Nanobody mutations against a GRAM domain-containing protein

The target was a GRAM domain-containing protein from Nitrososphaerota.

Target sequence: MNNSEEKIIQEDCSEDSAGSGILTLTNMRIAFDKTKGRIADFTKKFGETVIDVPLNQIVEVGKEGWLVKKVWIKVKTSEGEKTYRFGVYNTNKWLKTIQETISKKNQ

Starting nanobody, numbered sequentially along the chain: QVQLVESGGGLVQPGGSLRLSCAASGFTVIDLWMYWVRQAPGKGPEWLSHMMPPSGRTKYTDSVKGRFTISRDNAKNTLYLQMNSLKPDDTAVYYCVAYDVRRPDELYWGQGTQVTVSS

Predicted starting complex, target first:
Amino acid sequence: MNNSEEKIIQEDCSEDSAGSGILTLTNMRIAFDKTKGRIADFTKKFGETVIDVPLNQIVEVGKEGWLVKKVWIKVKTSEGEKTYRFGVYNTNKWLKTIQETISKKNQ
Amino acid sequence: QVQLVESGGGLVQPGGSLRLSCAASGFTVIDLWMYWVRQAPGKGPEWLSHMMPPSGRTKYTDSVKGRFTISRDNAKNTLYLQMNSLKPDDTAVYYCVAYDVRRPDELYWGQGTQVTVSS
Repeated sequence: MNNSEEKIIQEDCSEDSAGSGILTLTNMRIAFDKTKGRIADFTKKFGETVIDVPLNQIVEVGKEGWLVKKVWIKVKTSEGEKTYRFGVYNTNKWLKTIQETISKKNQ
Repeated sequence: QVQLVESGGGLVQPGGSLRLSCAASGFTVIDLWMYWVRQAPGKGPEWLSHMMPPSGRTKYTDSVKGRFTISRDNAKNTLYLQMNSLKPDDTAVYYCVAYDVRRPDELYWGQGTQVTVSS
């Protein structure tokens, strides 16, 4: 049950390369599922999971942007380091929640 | 075909007030990040205020806090900026800007409305 995956926060969002989708943070990973159409169907019309990042692969998180602020994660993969940038409704909430979740996992 | 049309600008004396409107079509303003941005001649654009979707929570840059109020009327699909205690430094073109978090490549700007604060 502490090994069970638990959803912490989930929200309609976008990612710079993949477009619109749903961003999910769990106690184990961050996942981005591409969706089609409008938000009203997002919980039932998940598309392909196109980003699936275990928390232990995240080396840094932050936010950036002048007008449109985005939350970013920097990830160490087998192919090197990659950064994903997410447009979310509340960047400060997402940033703090990701940081706190990673902190708990590393303790 | 998203469009944002600002109105309500004009010439006003220091200490005066104006209310800017931004009529939106093609999108529903409650679902969008909505911003007011201004650009004075020869300067870069300056973020003034925004409203977060859908809650409507607002934030302001320090130079306008207490003088400007962002609001929206969802039935009219319109964003407003009430500007009080205007100063000559507020002279600029004022833009309404919209961003849909679901469409990362699309940032929509209005055409702008001129505000001139002068004796």

All structures and outcomes here were computed, and none was measured in an experiment.

1. The first candidate changed the nanobody's Tyr99 to Phe and Leu107 to Asn, both in CDR3. Tyr99 had rested on the target's Val68, and Leu107 on its Leu67 and Val68. The pair was predicted to be severely damaging. No reliable pose emerged, possibly because polar Asn suited this hydrophobic patch poorly, though losing the Tyr hydroxyl could also have mattered.

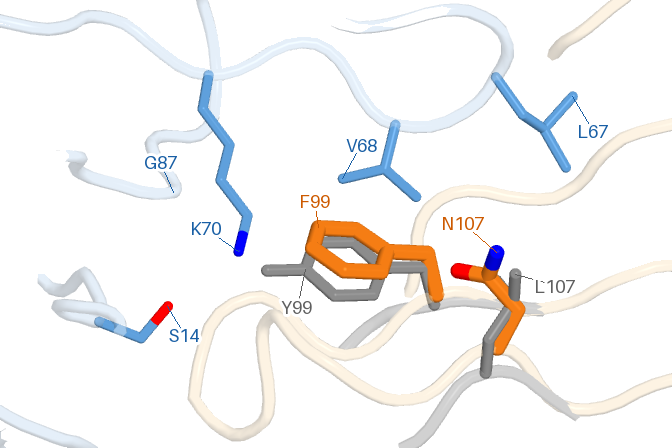
Tyr99 to Phe and Leu107 to Asn near Leu67 and Val68, with old side chains gray, new ones orange and target residues blue. Here and below, any dashes link polar atoms that lie close in one sampled model; a bond that most other predictions lack is treated as absent in the text.

2. Val101 to Pro and Pro104 to Arg also lay in CDR3. Val101 had hydrogen-bonded to target Ser14 and touched Gly87, Val88 and Tyr89, while Pro104 lay against Ser14 and Gly19. This candidate was predicted to be strongly advantageous and became the baseline. The pose shifted: Pro101 covered Ser14 and Gly19 and made a backbone hydrogen bond with Ser17, while Arg104 reached acidic Asp16, despite the target's nearby Arg85. Binder Trp33 left Tyr89 for Gly87 and Val88 and hydrogen-bonded to Ser14. Moving the proline may have reshaped the loop, but neither mutation could be credited alone.

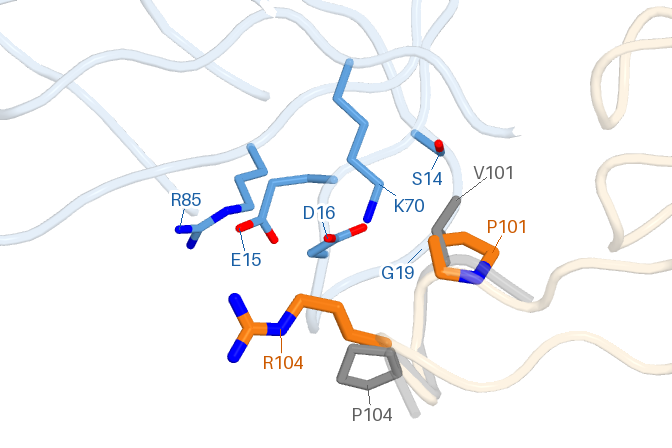
Val101 to Pro and Pro104 to Arg near target Ser14, Asp16, Gly19 and Arg85.

3. Next came Tyr35 to Phe in CDR1 and Arg102 to Phe in CDR3. Tyr35 had packed against target Leu67 and Val68, whereas Arg102 only grazed Ser17 through Gly19. The prediction was heavily damaging, with no dependable complex. Both mutations removed polar groups, but the contacts did not explain the result.

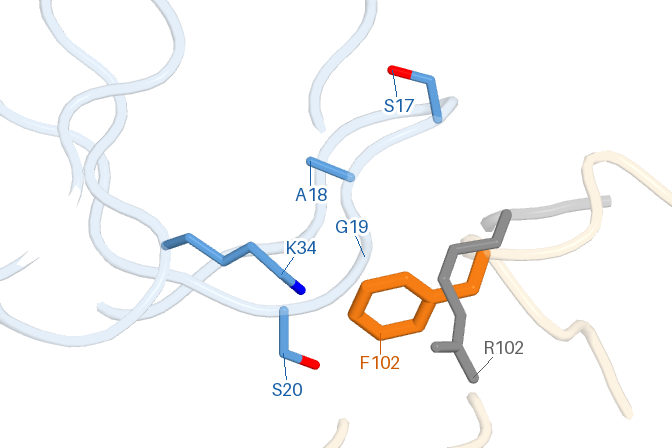
Arg102 to Phe beside target Ser17, Ala18 and Gly19.

4. Tyr99 to Phe was paired with Arg104 to Lys. In the baseline, Tyr99 hydrogen-bonded to target Asp16 and Lys70 and leaned on Val68 and Lys70, while Arg104 touched Asp16. Although conservative, these mutations were predicted to be very damaging, and the pose became uncertain. Phe lacks the hydroxyl for those bonds, and Lys keeps the charge without Arg's broad guanidinium group, so either could have contributed.

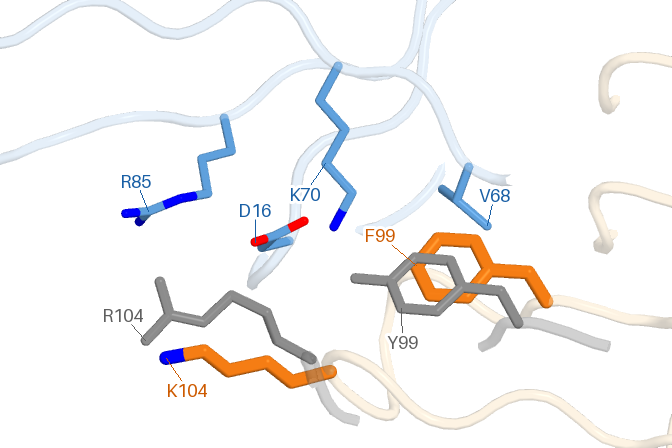
Tyr99 to Phe and Arg104 to Lys near target Asp16, Val68 and Lys70.

5. This candidate combined Tyr35 to Phe with Pro53 to Val in CDR2. Tyr35 had covered target Leu67 and Val68, and Pro53 brushed Ser20. A large, damaging effect was predicted. Phe35 kept the packing and Val53 skimmed Asp12, but binder Trp33 and Tyr99 lost their hydrogen bonds to the target. The mutated residues may have helped position those side chains.

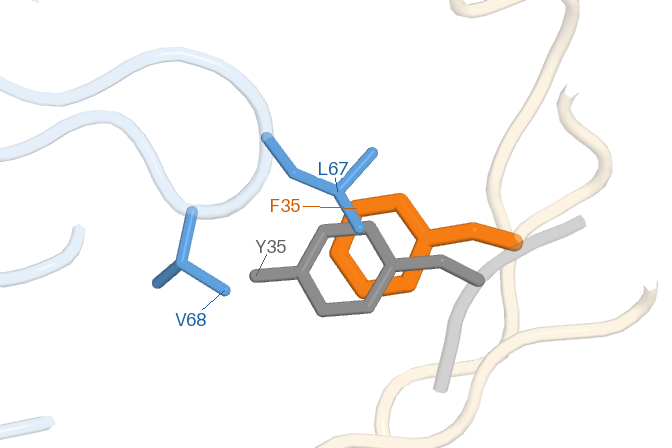
Tyr35 to Phe against target Leu67 and Val68.

6. Tyr99 to Met and Arg104 to Trp replaced the binder's hydrogen-bond partner for target Asp16 and Lys70 and a second contact with Asp16. They were predicted to be badly damaging. No credible pose remained, plausibly because two largely nonpolar side chains now faced a charged surface.

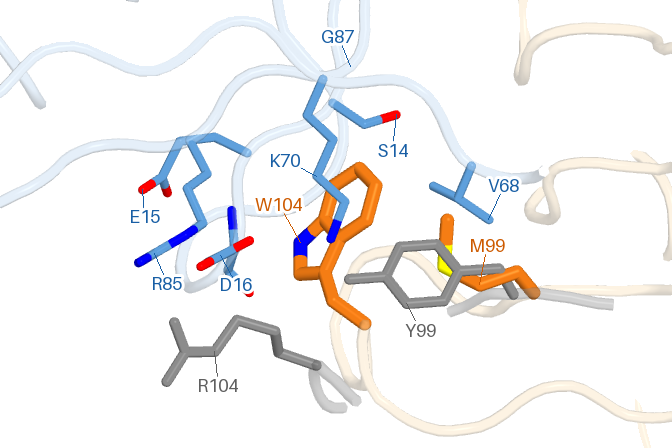
Tyr99 to Met and Arg104 to Trp near target Asp16, Lys70 and Arg85.

7. In CDR2, the mutations were Pro54 to Lys and Lys59 to Glu. Pro54 had lightly touched target Ser20, and Lys59 lay on Tyr89 and hydrogen-bonded to its backbone. Modelling rated them highly damaging. Lys54 still just reached Ser20, while Glu59 only skimmed Tyr89 and Asn90, probably because a carboxylate cannot donate a hydrogen bond to a carbonyl. Binder Arg104 gained a salt bridge to Asp16, which evidently did not compensate.

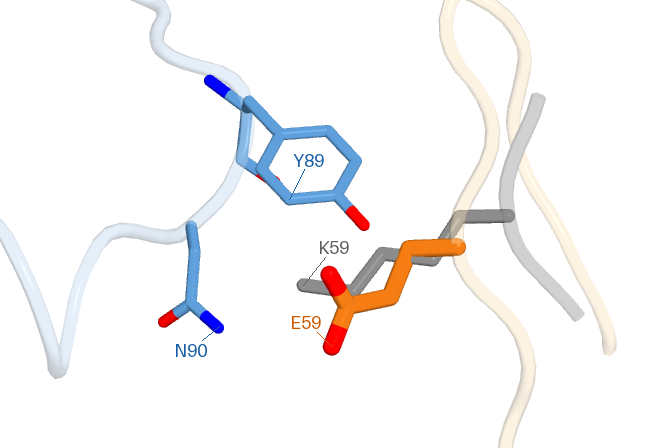
Lys59 to Glu beside target Tyr89 and Asn90.

8. Thr58 to Ile in CDR2 accompanied Arg102 to Ser. Thr58 had hydrogen-bonded to target Tyr89 through its own backbone, and Arg102 sat loosely by Ser17 through Gly19. The candidate was predicted to be strongly damaging. Ile58 kept the backbone bond, Ser102 grazed Asp16, and binder Pro101 lost its bond to Ser17. These small differences did not account for so large a drop.

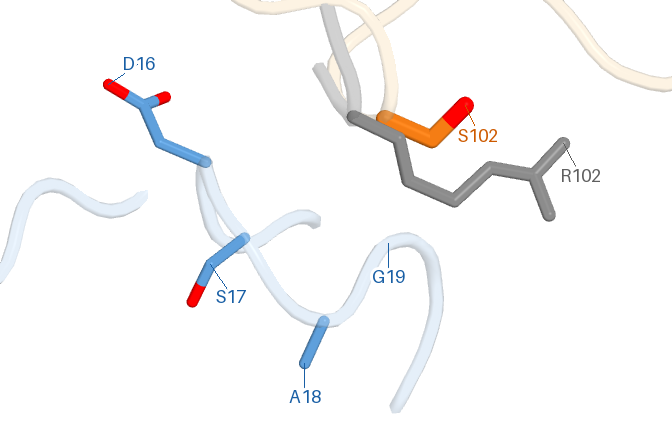
Arg102 to Ser near target Asp16 through Gly19.

9. Arg57 to His and Lys59 to Ser altered two CDR2 residues that lay against target Tyr89. Arg57 also formed a salt bridge with Glu11, and Lys59 bonded to the Tyr89 backbone. Together they were predicted to be severely damaging, leaving no trustworthy pose. The shorter, mostly uncharged replacements probably could not maintain those links.

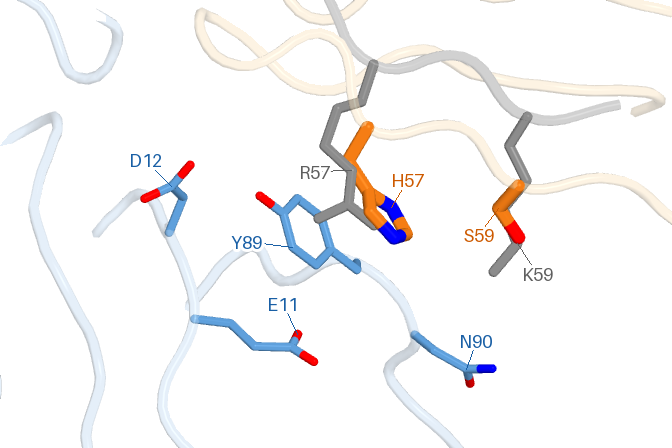
Arg57 to His and Lys59 to Ser near target Glu11, Asp12 and Tyr89.

10. Arg57 to Lys and Arg104 to Lys kept the positive charge at both sites, the first facing target Glu11 and Tyr89, the second Asp16. The predicted effect was very damaging. Lys57 held no lasting contact, although Lys104 touched Asp16 and bonded to its backbone. The pose moved, and binder Trp33 abandoned Ser14, Gly87 and Val88 for Tyr89. Charge alone seemed insufficient, and Arg's reach and shape likely mattered at one or both sites.

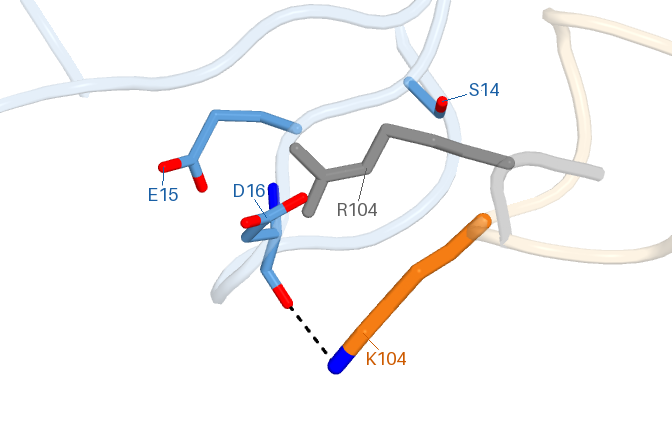
Arg104 to Lys beside target Ser14, Glu15 and Asp16.

11. Tyr35 to Leu and Arg104 to Tyr changed the residues resting on target Leu67 and Val68 and on Asp16, respectively. This combination was predicted to be heavily damaging, and no convincing complex formed. Leu offers less surface than an aromatic ring and Tyr has no charge to complement Asp16, either of which could have hurt.

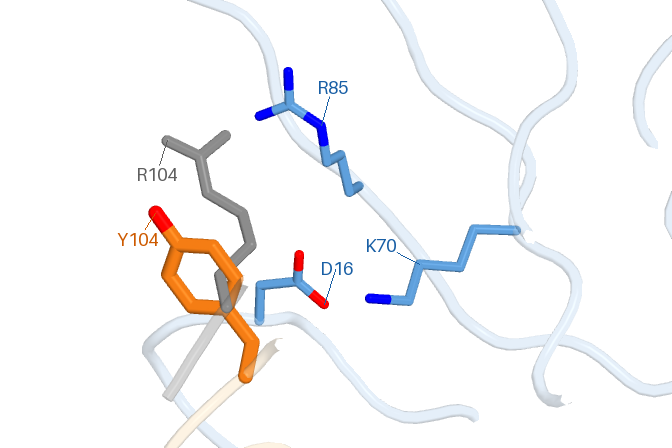
Arg104 to Tyr near target Asp16, Lys70 and Arg85.

12. Asp31 to Leu in CDR1 came with Arg57 to Tyr. Asp31 had no persistent target contact, whereas Arg57 paired with Glu11 and lay on Tyr89. The candidate came out as highly damaging in the prediction, with no settled pose. Losing the salt bridge was the likelier cause, though an indirect effect of Leu31 remained possible.

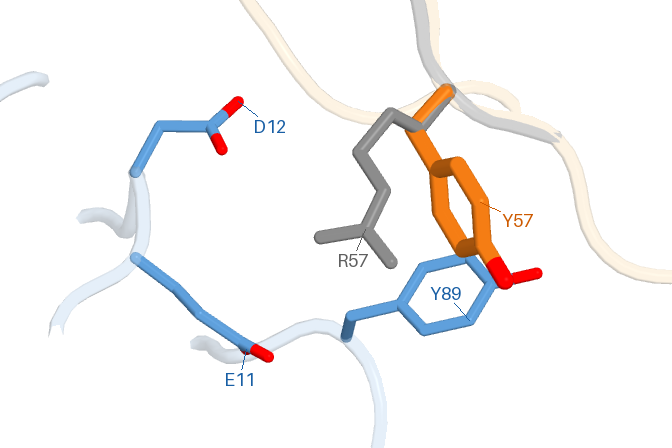
Arg57 to Tyr near target Glu11, Asp12 and Tyr89.

13. Leu32 to Tyr in CDR1 was combined with Pro54 to Ser. Leu32 had made no regular contact with the target, and Pro54 only brushed Ser20. The pair was predicted to be advantageous and was carried forward as the baseline. Tyr32 stayed off the target and Ser54 still grazed Ser20, while the hydrogen bonds from binder Tyr99 to Asp16 and Pro101 to Ser17 disappeared. The contacts did not explain the gain, which may have come from loop shape.

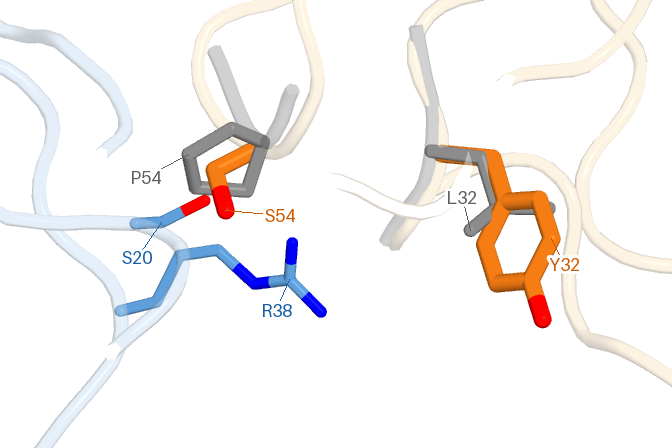
Leu32 to Tyr and Pro54 to Ser, with target Ser20 and Arg38.

14. Met52 to Ile and Ser54 to Leu both fell in CDR2, where Met52 had packed against target Asp12 and Tyr89 and Ser54 skimmed Ser20. They were predicted to be badly damaging. Ile52 hardly reached its partners, and Leu54 met target Arg38. Binder Arg57 lost its salt bridge to Glu11 and Lys59 its bond to Tyr89, suggesting that branching at 52 or bulk at 54 disturbed the loop's fit.

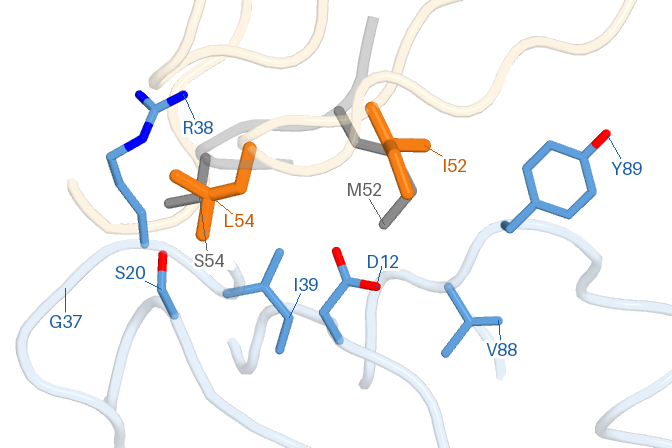
Met52 to Ile and Ser54 to Leu near target Asp12, Arg38 and Tyr89.

15. Trp33 to Gln and Tyr35 to Pro replaced two CDR1 aromatics. Trp33 had hydrogen-bonded to target Ser14 and covered Gly87, and Tyr35 lay on Leu67 and Val68. A severely damaging outcome was predicted, without a reliable pose. Much packing surface was removed, and Pro may also have distorted the nanobody's strand.

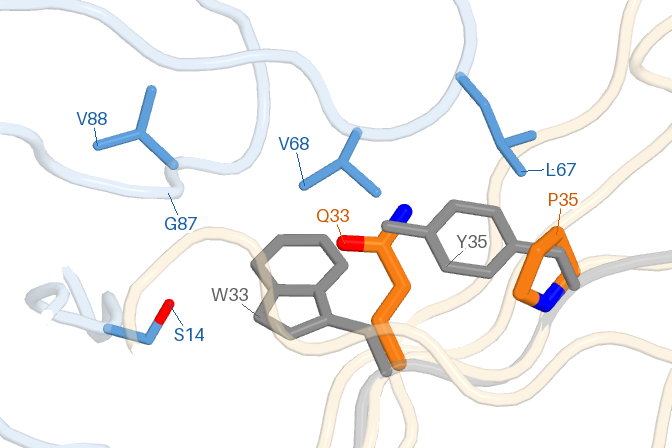
Trp33 to Gln and Tyr35 to Pro near target Ser14, Leu67, Val68 and Gly87.

16. Tyr35 to Asp was tried with Arg104 to Asn. Tyr35 had contacted target Leu67 and Val68, and in this baseline Arg104 formed a salt bridge with Asp16 and lay against Arg85. The mutations were predicted to be very damaging, and the binder found no clear placement. Asp likely suited the hydrophobic patch poorly, and neutral Asn could not form the salt bridge.

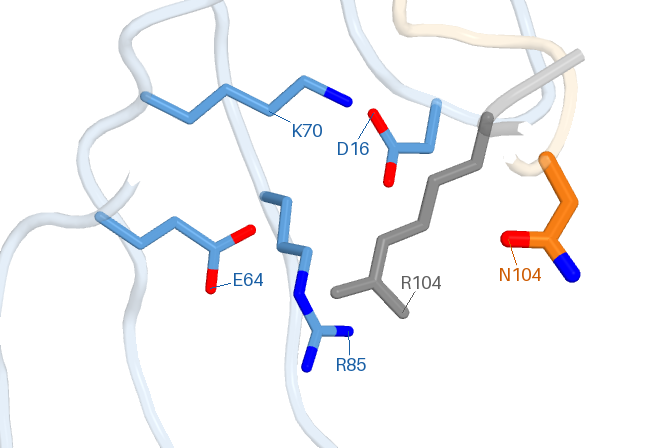
Arg104 to Asn near target Asp16, Lys70 and Arg85.

17. Arg102 to Tyr and Arg103 to Tyr changed CDR3 residues that only grazed the target, the first along Asp16 through Gly19 and the second at Asp16. The prediction was strongly damaging, with no dependable complex. Such light contacts explained little, though positive charge near this acidic stretch may have helped.

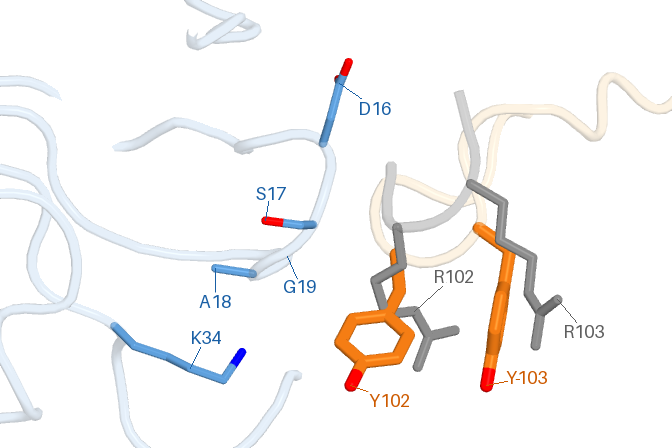
Arg102 to Tyr and Arg103 to Tyr beside target Asp16 through Gly19.

18. Arg57 to Trp was joined by Pro101 to Thr. Arg57 now bridged both target Glu11 and Asp12 while touching Tyr89, and Pro101 sat on Ser14 and Gly19. This candidate was predicted to be heavily damaging and gave no credible pose. Trp could not replace the salt bridges, and Thr may have loosened CDR3.

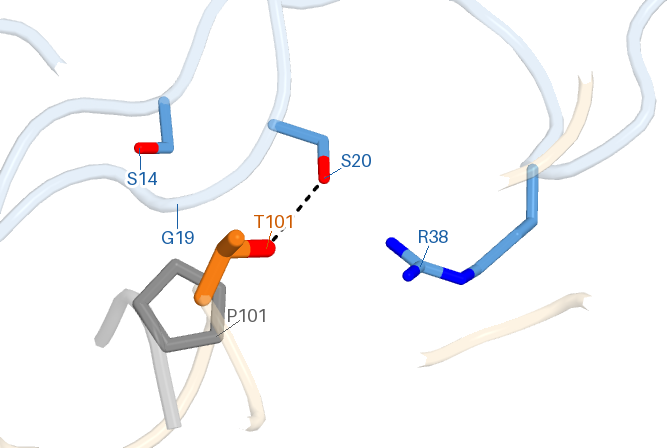
Pro101 to Thr near target Ser14 and Gly19.

The best design was candidate 13, carrying Leu32 to Tyr, Pro54 to Ser, Val101 to Pro and Pro104 to Arg. Its interface was modelled with confidence and predicted to be far better than the starting one.

Final sequence: QVQLVESGGGLVQPGGSLRLSCAASGFTVIDYWMYWVRQAPGKGPEWLSHMMPSSGRTKYTDSVKGRFTISRDNAKNTLYLQMNSLKPDDTAVYYCVAYDPRRRDELYWGQGTQVTVSS

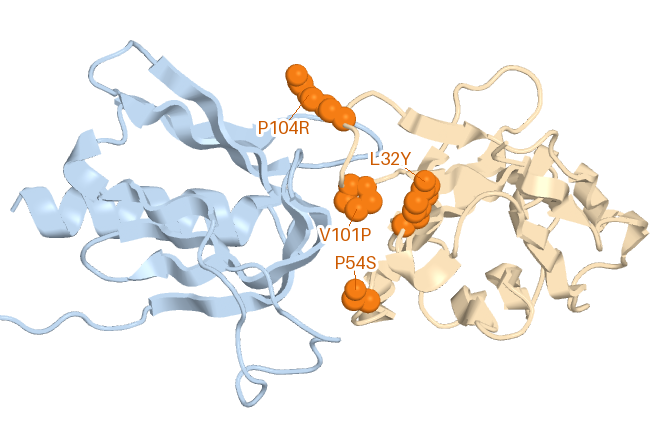
The final complex, with the target pale blue, the binder pale orange and side chains that differ from the start as orange spheres.

Because mutations always came in pairs, preferences at single positions were inferences. The predictions favored hydrophobic cover for the target's Trp66, Leu67 and Val68, supplied by binder Tyr35, Val37, Pro45, Trp47, Val97, Tyr99 and Leu107. They also favored Trp33 and Pro101 around target Ser14, and a Tyr at 99 whose hydroxyl could reach Lys70. On the acidic side, they favored Arg57 facing Glu11 and Asp12 and Arg104 facing Asp16. Target Tyr89 was held by Met52, Arg57, the Thr58 backbone and the hydrogen-bond donor Lys59.

The predictions argued against replacing Tyr35 or Tyr99, even with Phe, or Arg57 or Arg104, even with Lys. They also disfavored candidates with an acidic or short residue at 59, a large one at 54, or no Arg at 102, despite its light contact.